# Side-chain substitutions in a minibinder against an SSI family inhibitor

The target is an SSI family serine proteinase inhibitor from Kitasatospora.

Target sequence: MTGPRLTAVATALGLLALAAPSAAAHPRPASTGNWLNVAIFTGQTALVGRDSATLHCPDDGTRPGHPHAEQACADLTAADGDVARITHQNGVCPMVYSAVTAKAYGVWNGQRVEYAKTFANDCVMRSETGAVFDFTADR

Starting binder, a 66-residue minibinder: DDYYEEKLKEKFEEGFEDPDEAFNLAYKYLKYLYEKMKNDDDIDEEEIEKKAEYYYDKIFDYFYNQ

Folding the sequences together gives this model.
Amino acid sequence: MTGPRLTAVATALGLLALAAPSAAAHPRPASTGNWLNVAIFTGQTALVGRDSATLHCPDDGTRPGHPHAEQACADLTAADGDVARITHQNGVCPMVYSAVTAKAYGVWNGQRVEYAKTFANDCVMRSETGAVFDFTADR
Amino acid sequence: DDYYEEKLKEKFEEGFEDPDEAFNLAYKYLKYLYEKMKNDDDIDEEEIEKKAEYYYDKIFDYFYNQ
Repeated sequence: MTGPRLTAVATALGLLALAAPSAAAHPRPASTGNWLNVAIFTGQTALVGRDSATLHCPDDGTRPGHPHAEQACADLTAADGDVARITHQNGVCPMVYSAVTAKAYGVWNGQRVEYAKTFANDCVMRSETGAVFDFTADR
Repeated sequence: DDYYEEKLKEKFEEGFEDPDEAFNLAYKYLKYLYEKMKNDDDIDEEEIEKKAEYYYDKIFDYFYNQ
């Protein structure tokens, strides 16, 4: 039975500390799940902002900004987040050219969503997009 | 003159609270560029649109990868 008991040394090779990125140190974004920033611009280009808000769907009533958030989220959900698929309304609109451009960007069911269209006026925009771009102050 | 763009860059480093904060800041920058274009021939609409697309993509990536 031989027992060489030379336990040398400093095994301390702590220099291989994997610096895991500290996820807890960055600001926490509030937007997970289904969200869509929606904006209306004056005219035929998306340059002069008029109205905007971020929808978080389903609507839980805790976020101000969109005056019709509950209905807008319902319209988006029925269209699987695709604004172009929202059911058109059969309303009567004035024959007034006062162009507006609607844009939306966000995430729906893990997918990037984008939308852009110029409308002849607000009434036509609402008839084609439901409550998503409806910033009127009634309820 | 570049206040809004510098603010955007700062906020990408500091962090945005939500997409509304980020998009609103981008809209202010684009409006500033549009007003600058009206008074100056050095900026055209195509250039502003490229800036818009750049910042919309950065905002999307910021929140999508969270």

All structures and binding effects described here are computed predictions, not measurements.

## The binder's aromatic positions

The first candidate changes the binder's Phe23 to Asn and Tyr34 to Ile, and is predicted to fall far short of the baseline, initially the starting design. Both positions lie on helix 2, where Phe23 rests against the target's Trp35, Asn37 and Tyr105, and Tyr34 covers its Leu47 and Val48. The variant cannot be placed reliably on the target. Lost nonpolar surface is a plausible cause, though the two substitutions cannot be separated.

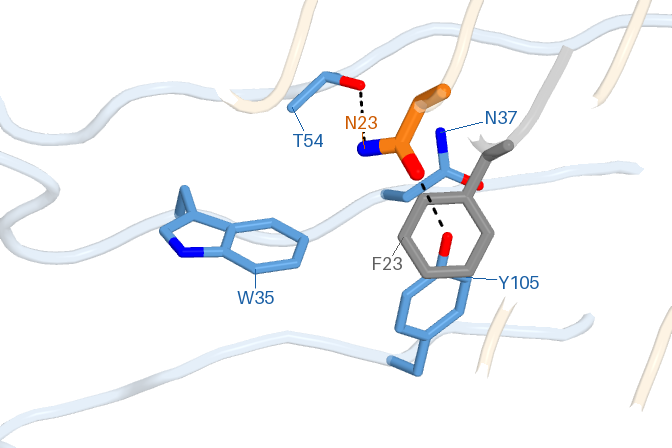
Phe23 to Asn near the target's Trp35, Asn37 and Tyr105, with the old side chain gray, the new one orange and target residues blue. Dashes in these pictures mark polar contacts in a single prediction; the text goes by what most predictions agree on, which may be fewer bonds.

With Phe23 to Val alone, the modelled hold on the target is far looser than the baseline's, and again no dependable arrangement emerges. Valine is hydrophobic but short and branched, so nonpolar character alone seems insufficient. The target's Trp35 and Tyr105 probably call for the reach and flat face of a ring.

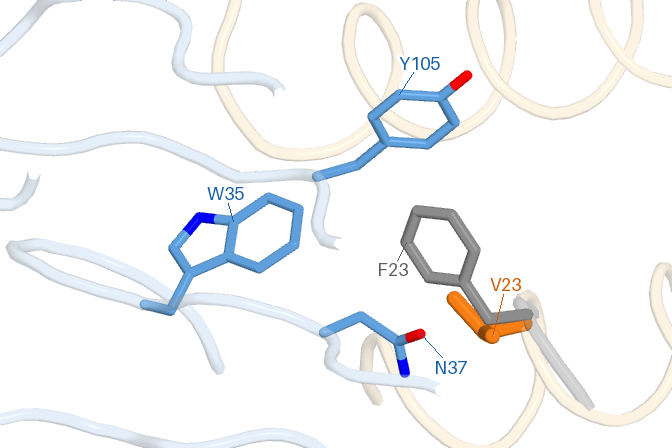
Phe23 to Val, laid onto the earlier pose, with the target's Trp35, Asn37 and Tyr105.

In terms of predicted binding, Tyr64 to Ala is neither a gain nor a loss. On the binder's helix 3, the tyrosine lies against the target's Val107 and hydrogen-bonds to the backbone of Gly110, whereas alanine only grazes Val107. New contacts from the binder's Asp57 and Phe60 to the target's Tyr105 may compensate. The baseline keeps its tyrosine.

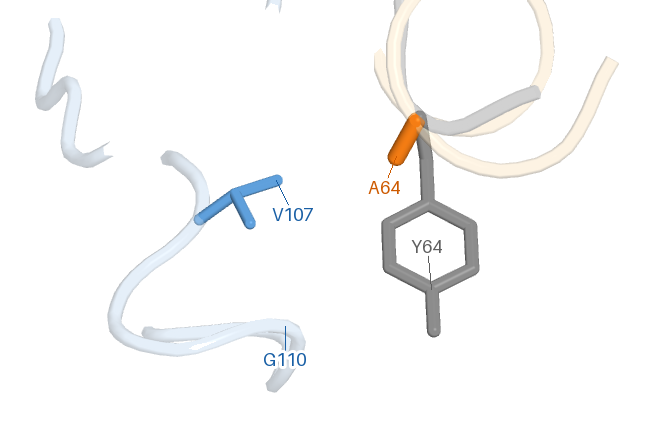
Tyr64 to Ala beside the target's Val107 and Gly110.

Changing Pro19 to Val and Phe23 to Met is expected to leave the binder far less able to bind. In the baseline, Pro19 of helix 2 meets the target's Trp35 and Thr54, sharing the tryptophan with Phe23. The variant has no well-defined bound position. Flexible methionine may be a poor substitute for the ring, but losing the rigid proline could also be responsible.

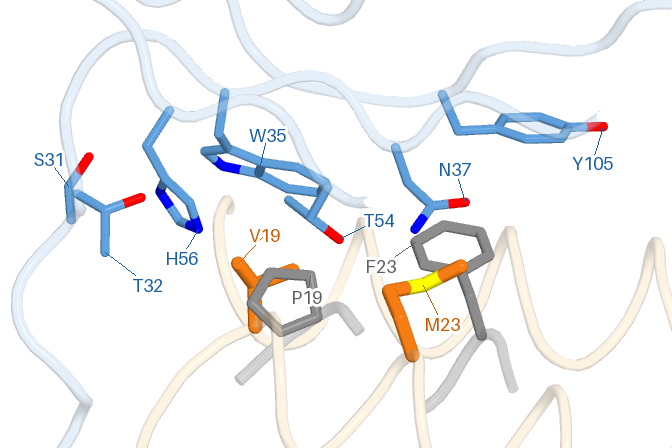
Pro19 to Val and Phe23 to Met near the target's Trp35, Asn37, Thr54 and Tyr105.

## The target's Leu47 loop and neighboring strands

For predicted binding, Glu45 to Asp with Ile48 to Gln is detrimental. Both helix 3 positions touch the target's Leu47 before and after, and Gln48 adds a hydrogen bond to its backbone. The binder shifts, however, and its Asp20 trades hydrogen bonds to the target's Thr54 for interactions with His56 and Arg63. A shorter acid and a polar amide may suit the leucine less well, although neither is tested alone.

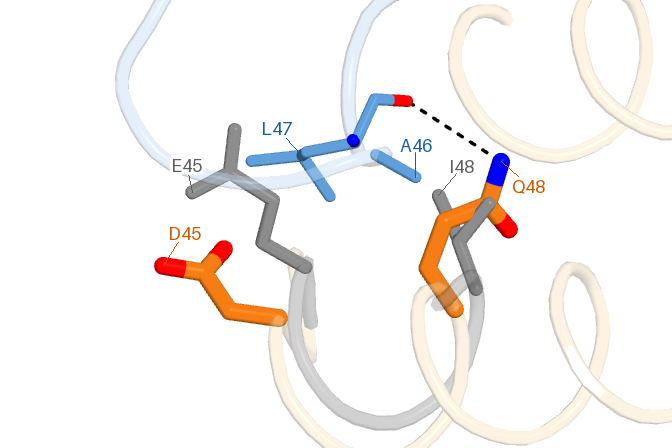
Glu45 to Asp and Ile48 to Gln at the target's Ala46 and Leu47, with the old binder laid onto the new pose.

The binder bearing Asp57 to His is predicted to underperform the baseline. This helix 3 aspartate forms a salt bridge with the target's Arg112, which histidine gives up for contact with Tyr105. As the binder moves, its Asn24 loses a hydrogen bond to the target's Ser52 and its Tyr27 leaves Phe41. The small ring apparently does not repay these losses.

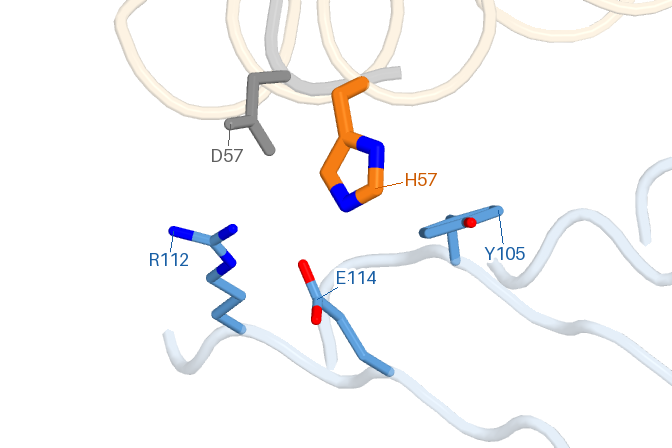
Asp57 to His among the target's Tyr105, Arg112 and Glu114.

Judged against the baseline, the Tyr27 to Ser variant has a far weaker computed grip. From helix 2, the tyrosine hydrogen-bonds to the target's Asn37 and spreads over Ala39, Phe41 and Ser52. With serine, the complex no longer settles into a credible geometry. Serine retains a hydroxyl, but is presumably too short to reach across these strands.

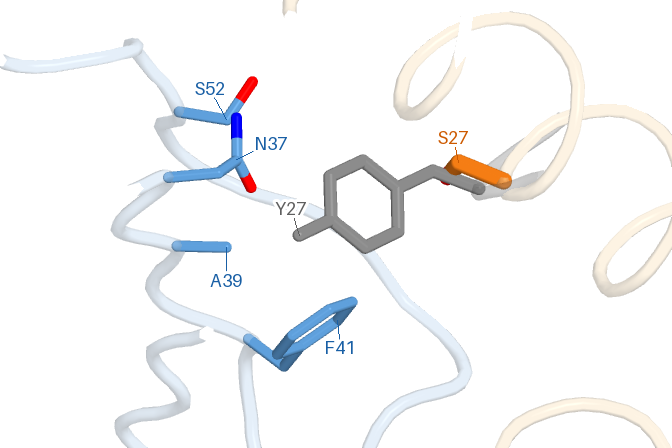
Tyr27 to Ser facing the target's Asn37, Ala39, Phe41 and Ser52.

Together, Gly15 to Val, Asp20 to Glu and Tyr34 to Leu improve predicted binding, and all three enter the baseline. Binder position 15, in a loop, has no lasting target contact in either form. Glu20 still lies against the target's Thr54 but lacks the aspartate's hydrogen bonds, while Leu34 preserves contact with Leu47 and Val48.

The binder resettles so that its Leu30 and Glu49 also reach the target's Leu47, although its Asn24 leaves Ser52 and its Tyr27 leaves Phe41. Fuller burial of Leu47 may explain the gain, which cannot be assigned to any one substitution.

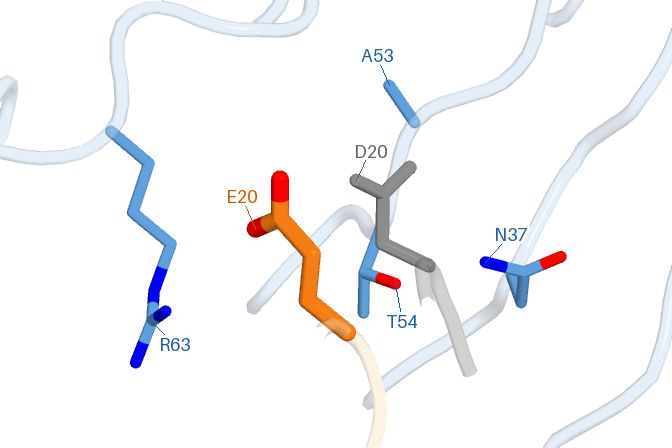
Asp20 to Glu near the target's Asn37, Ala53, Thr54 and Arg63.

Asp1 to Lys is expected to leave the binder far less able to engage the target, and the variant's placement is uncertain. The substitution reverses a charge at the binder's N-terminus, where the aspartate has no persistent contact with the target. The contacts do not explain this result.

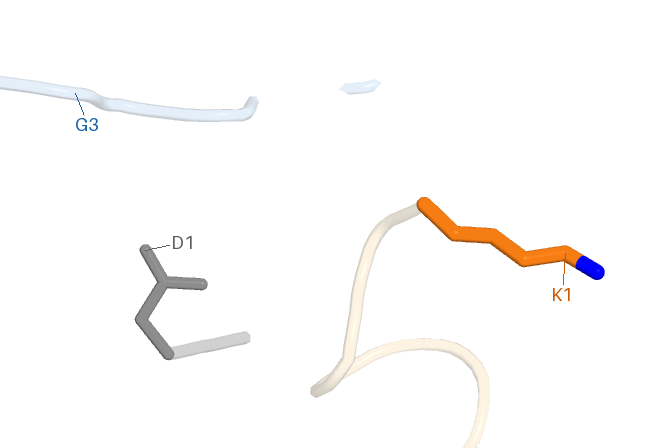
Asp1 to Lys, laid onto the earlier pose, with the target's Gly3.

## Along helix 3

Tyr56 to Arg combined with Phe60 to Val is computed to be beneficial, and the pair is carried forward. Arg56 keeps the tyrosine's contact with the target's Tyr105, despite bringing a positive charge near Lys103. Val60 retains the target's Gly106 and Arg112 and exchanges Val107 for Tyr105.

In the shifted complex, the binder's Asp61 takes over the Arg112 salt bridge from Asp57, and its Glu20 pairs with the target's Arg63, while Tyr64 loses its hydrogen bond to Gly110. The smaller valine may let the helix seat differently, but the gain belongs to the pair.

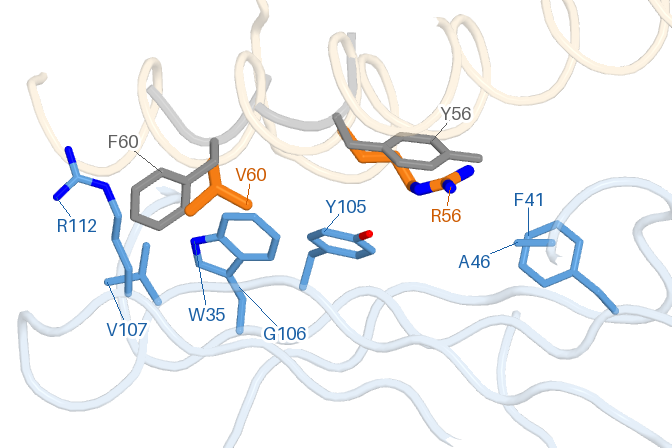
Tyr56 to Arg and Phe60 to Val near the target's Tyr105, Gly106, Val107 and Arg112.

The binder bearing Glu45 to Met is predicted to perform far below the baseline. Methionine touches the target's Leu47 as glutamate does, yet the binder moves. Its Leu30 leaves Leu47, its Tyr27 leaves Ala39, and its Glu49 loses a hydrogen bond to the backbone of Ala46. Extra hydrophobicity here seems not to offset the disturbed fit.

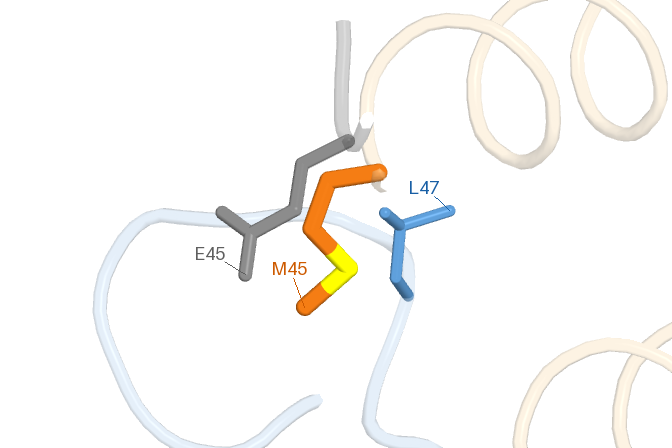
Glu45 to Met against the target's Leu47.

With Phe23 to Asn, Asp57 to Tyr and Phe63 to Thr, the modelled hold is far looser than the baseline's, and no reliable complex results. The binder's Asp57 now sits near the target's like-charged Glu114, so replacing it could relieve repulsion. However, both rings that meet the target's Trp35 are removed, and Phe63 also contacts Thr32. The valine result makes the loss of Phe23 a likely contributor, so little can be concluded about Tyr57.

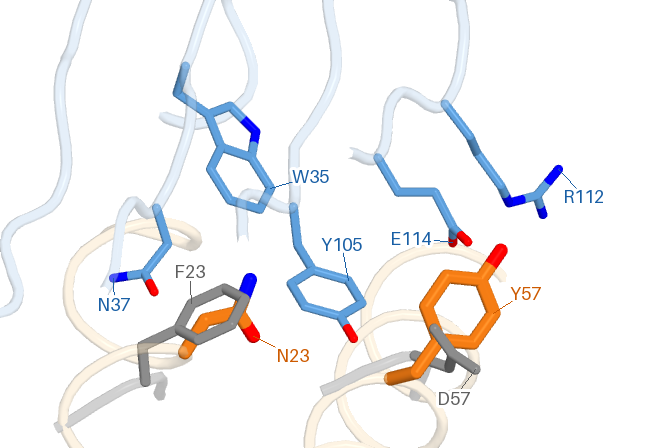
Asp57 to Tyr and Phe23 to Asn, laid onto the earlier pose, with the target's Trp35, Asn37, Tyr105, Arg112 and Glu114.

Asp57 to Trp alone is a predicted improvement and joins the baseline. It removes the acid near the target's Glu114 and lays a broad ring against Tyr105, Arg112 and Glu114, although the binder's Glu49 loses its hydrogen bond to Ala46. An indole suits both an aromatic neighbor and the flat, charged end of an arginine. The contrast with histidine may reflect size and context: histidine broke a salt bridge, whereas the binder's Asp61 now supplies that link.

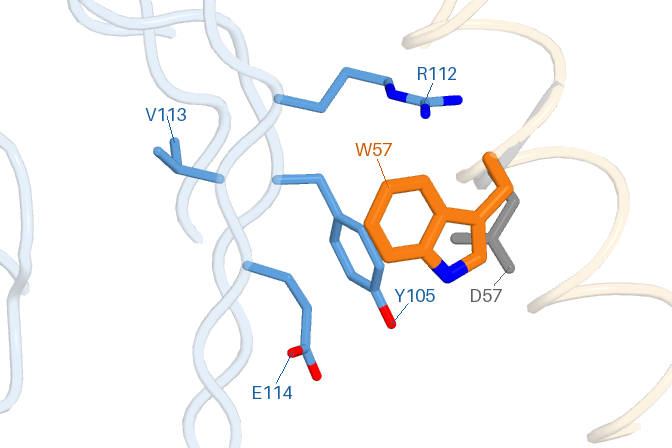
Asp57 to Trp with the target's Tyr105, Arg112, Val113 and Glu114.

## Helix 2 from Tyr27 to Leu34

Tyr27 to Phe, Leu34 to Ile and Arg56 to Ala together are expected to leave the binder far less able to bind, with no trustworthy placement. Phenylalanine lacks the hydroxyl that bonds to the target's Asn37, isoleucine reshapes the side chain facing Leu47, and alanine has much less to offer Tyr105. Any of these could outweigh the removal of a positive charge near the target's Lys103.

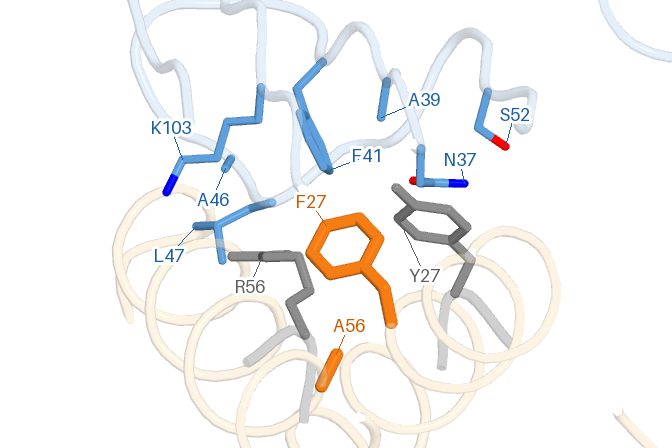
Tyr27 to Phe and Arg56 to Ala, laid onto the earlier pose, with the target's Asn37, Ala39, Phe41, Ser52 and Lys103.

For predicted binding, Tyr27 to Asn is roughly neutral, and the baseline is unchanged. The tyrosine bonds to the target's Asn37 and covers Ala39 and Ser52, whereas asparagine merely brushes Ser52. Neither the ring nor its hydrogen bond therefore appears essential in this design. Serine was tried on the starting binder, so contacts gained since may cushion the loss, but this remains an inference.

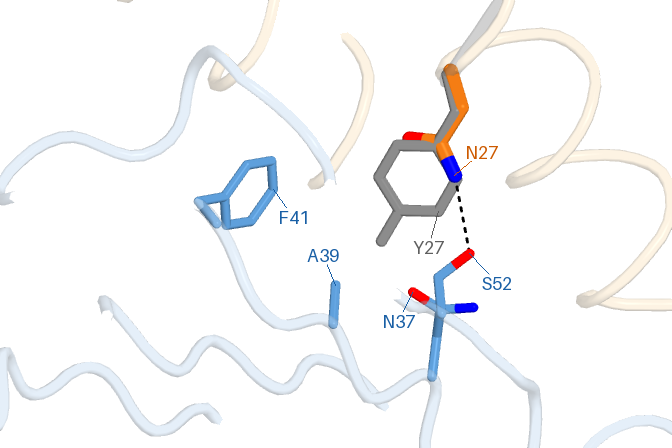
Tyr27 to Asn facing the target's Asn37, Ala39, Phe41 and Ser52.

The binder bearing Leu34 to Ile and Asp41 to Ala is predicted to fall well behind the baseline, and its position on the target is unresolved. Leu34 contacts the target's Leu47, while Asp41, in a binder loop, has no regular partner on the target. Isoleucine branches close to the backbone and may fit the helix or Leu47 poorly. Every candidate containing Ile34 is predicted to fare far worse, but each also carries other substitutions.

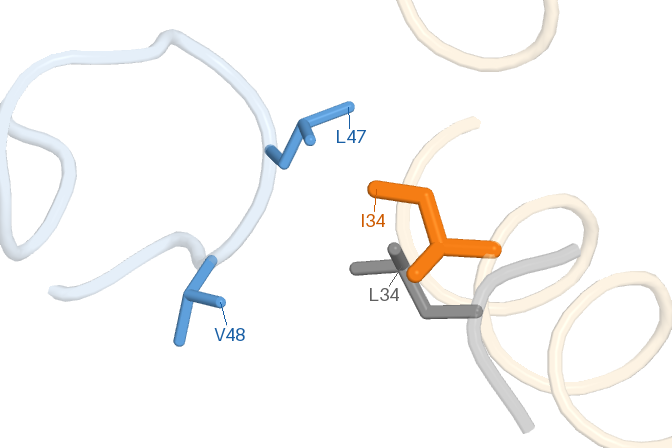
Leu34 to Ile, laid onto the earlier pose, with the target's Leu47 and Val48.

## The complete interface

The best design overall carries Gly15 to Val, Asp20 to Glu, Tyr34 to Leu, Tyr56 to Arg, Asp57 to Trp and Phe60 to Val. It is predicted to bind far better than the starting design, and its interface is modelled with confidence.

Final sequence: DDYYEEKLKEKFEEVFEDPEEAFNLAYKYLKYLLEKMKNDDDIDEEEIEKKAEYYRWKIVDYFYNQ

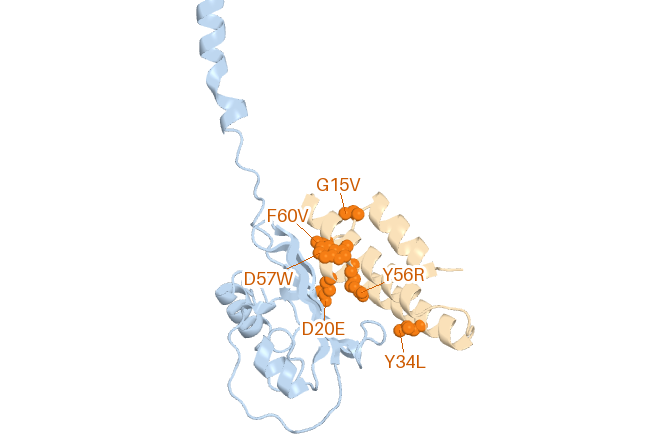
The whole final complex, with the target pale blue, the binder pale orange and side chains that differ from the start as orange spheres.

The predictions favor an aromatic core on the target's strands. The binder's Phe23 belongs against Trp35, Asn37 and Tyr105, with Pro19 and Phe63 also covering Trp35. Over the target's Tyr105, Arg112 and Glu114, they favor a large ring at binder position 57, in a helix that also carries Arg56 and Val60. Acids at binder positions 18 and 61 pair with the target's Arg63 and Arg112.

Around the target's Leu47, the favored arrangement is the binder's Leu30, Leu34 and Ile48, together with Glu45. Binder positions 27 and 64 can tolerate a smaller residue, asparagine and alanine respectively, in the backgrounds tested.

The predictions argue against replacing Phe23, and against Ser27, Met45, Lys1 and the Asp45 and Gln48 pair. They also disfavor His57 where it costs the salt bridge to the target's Arg112 and, less certainly, Ile34.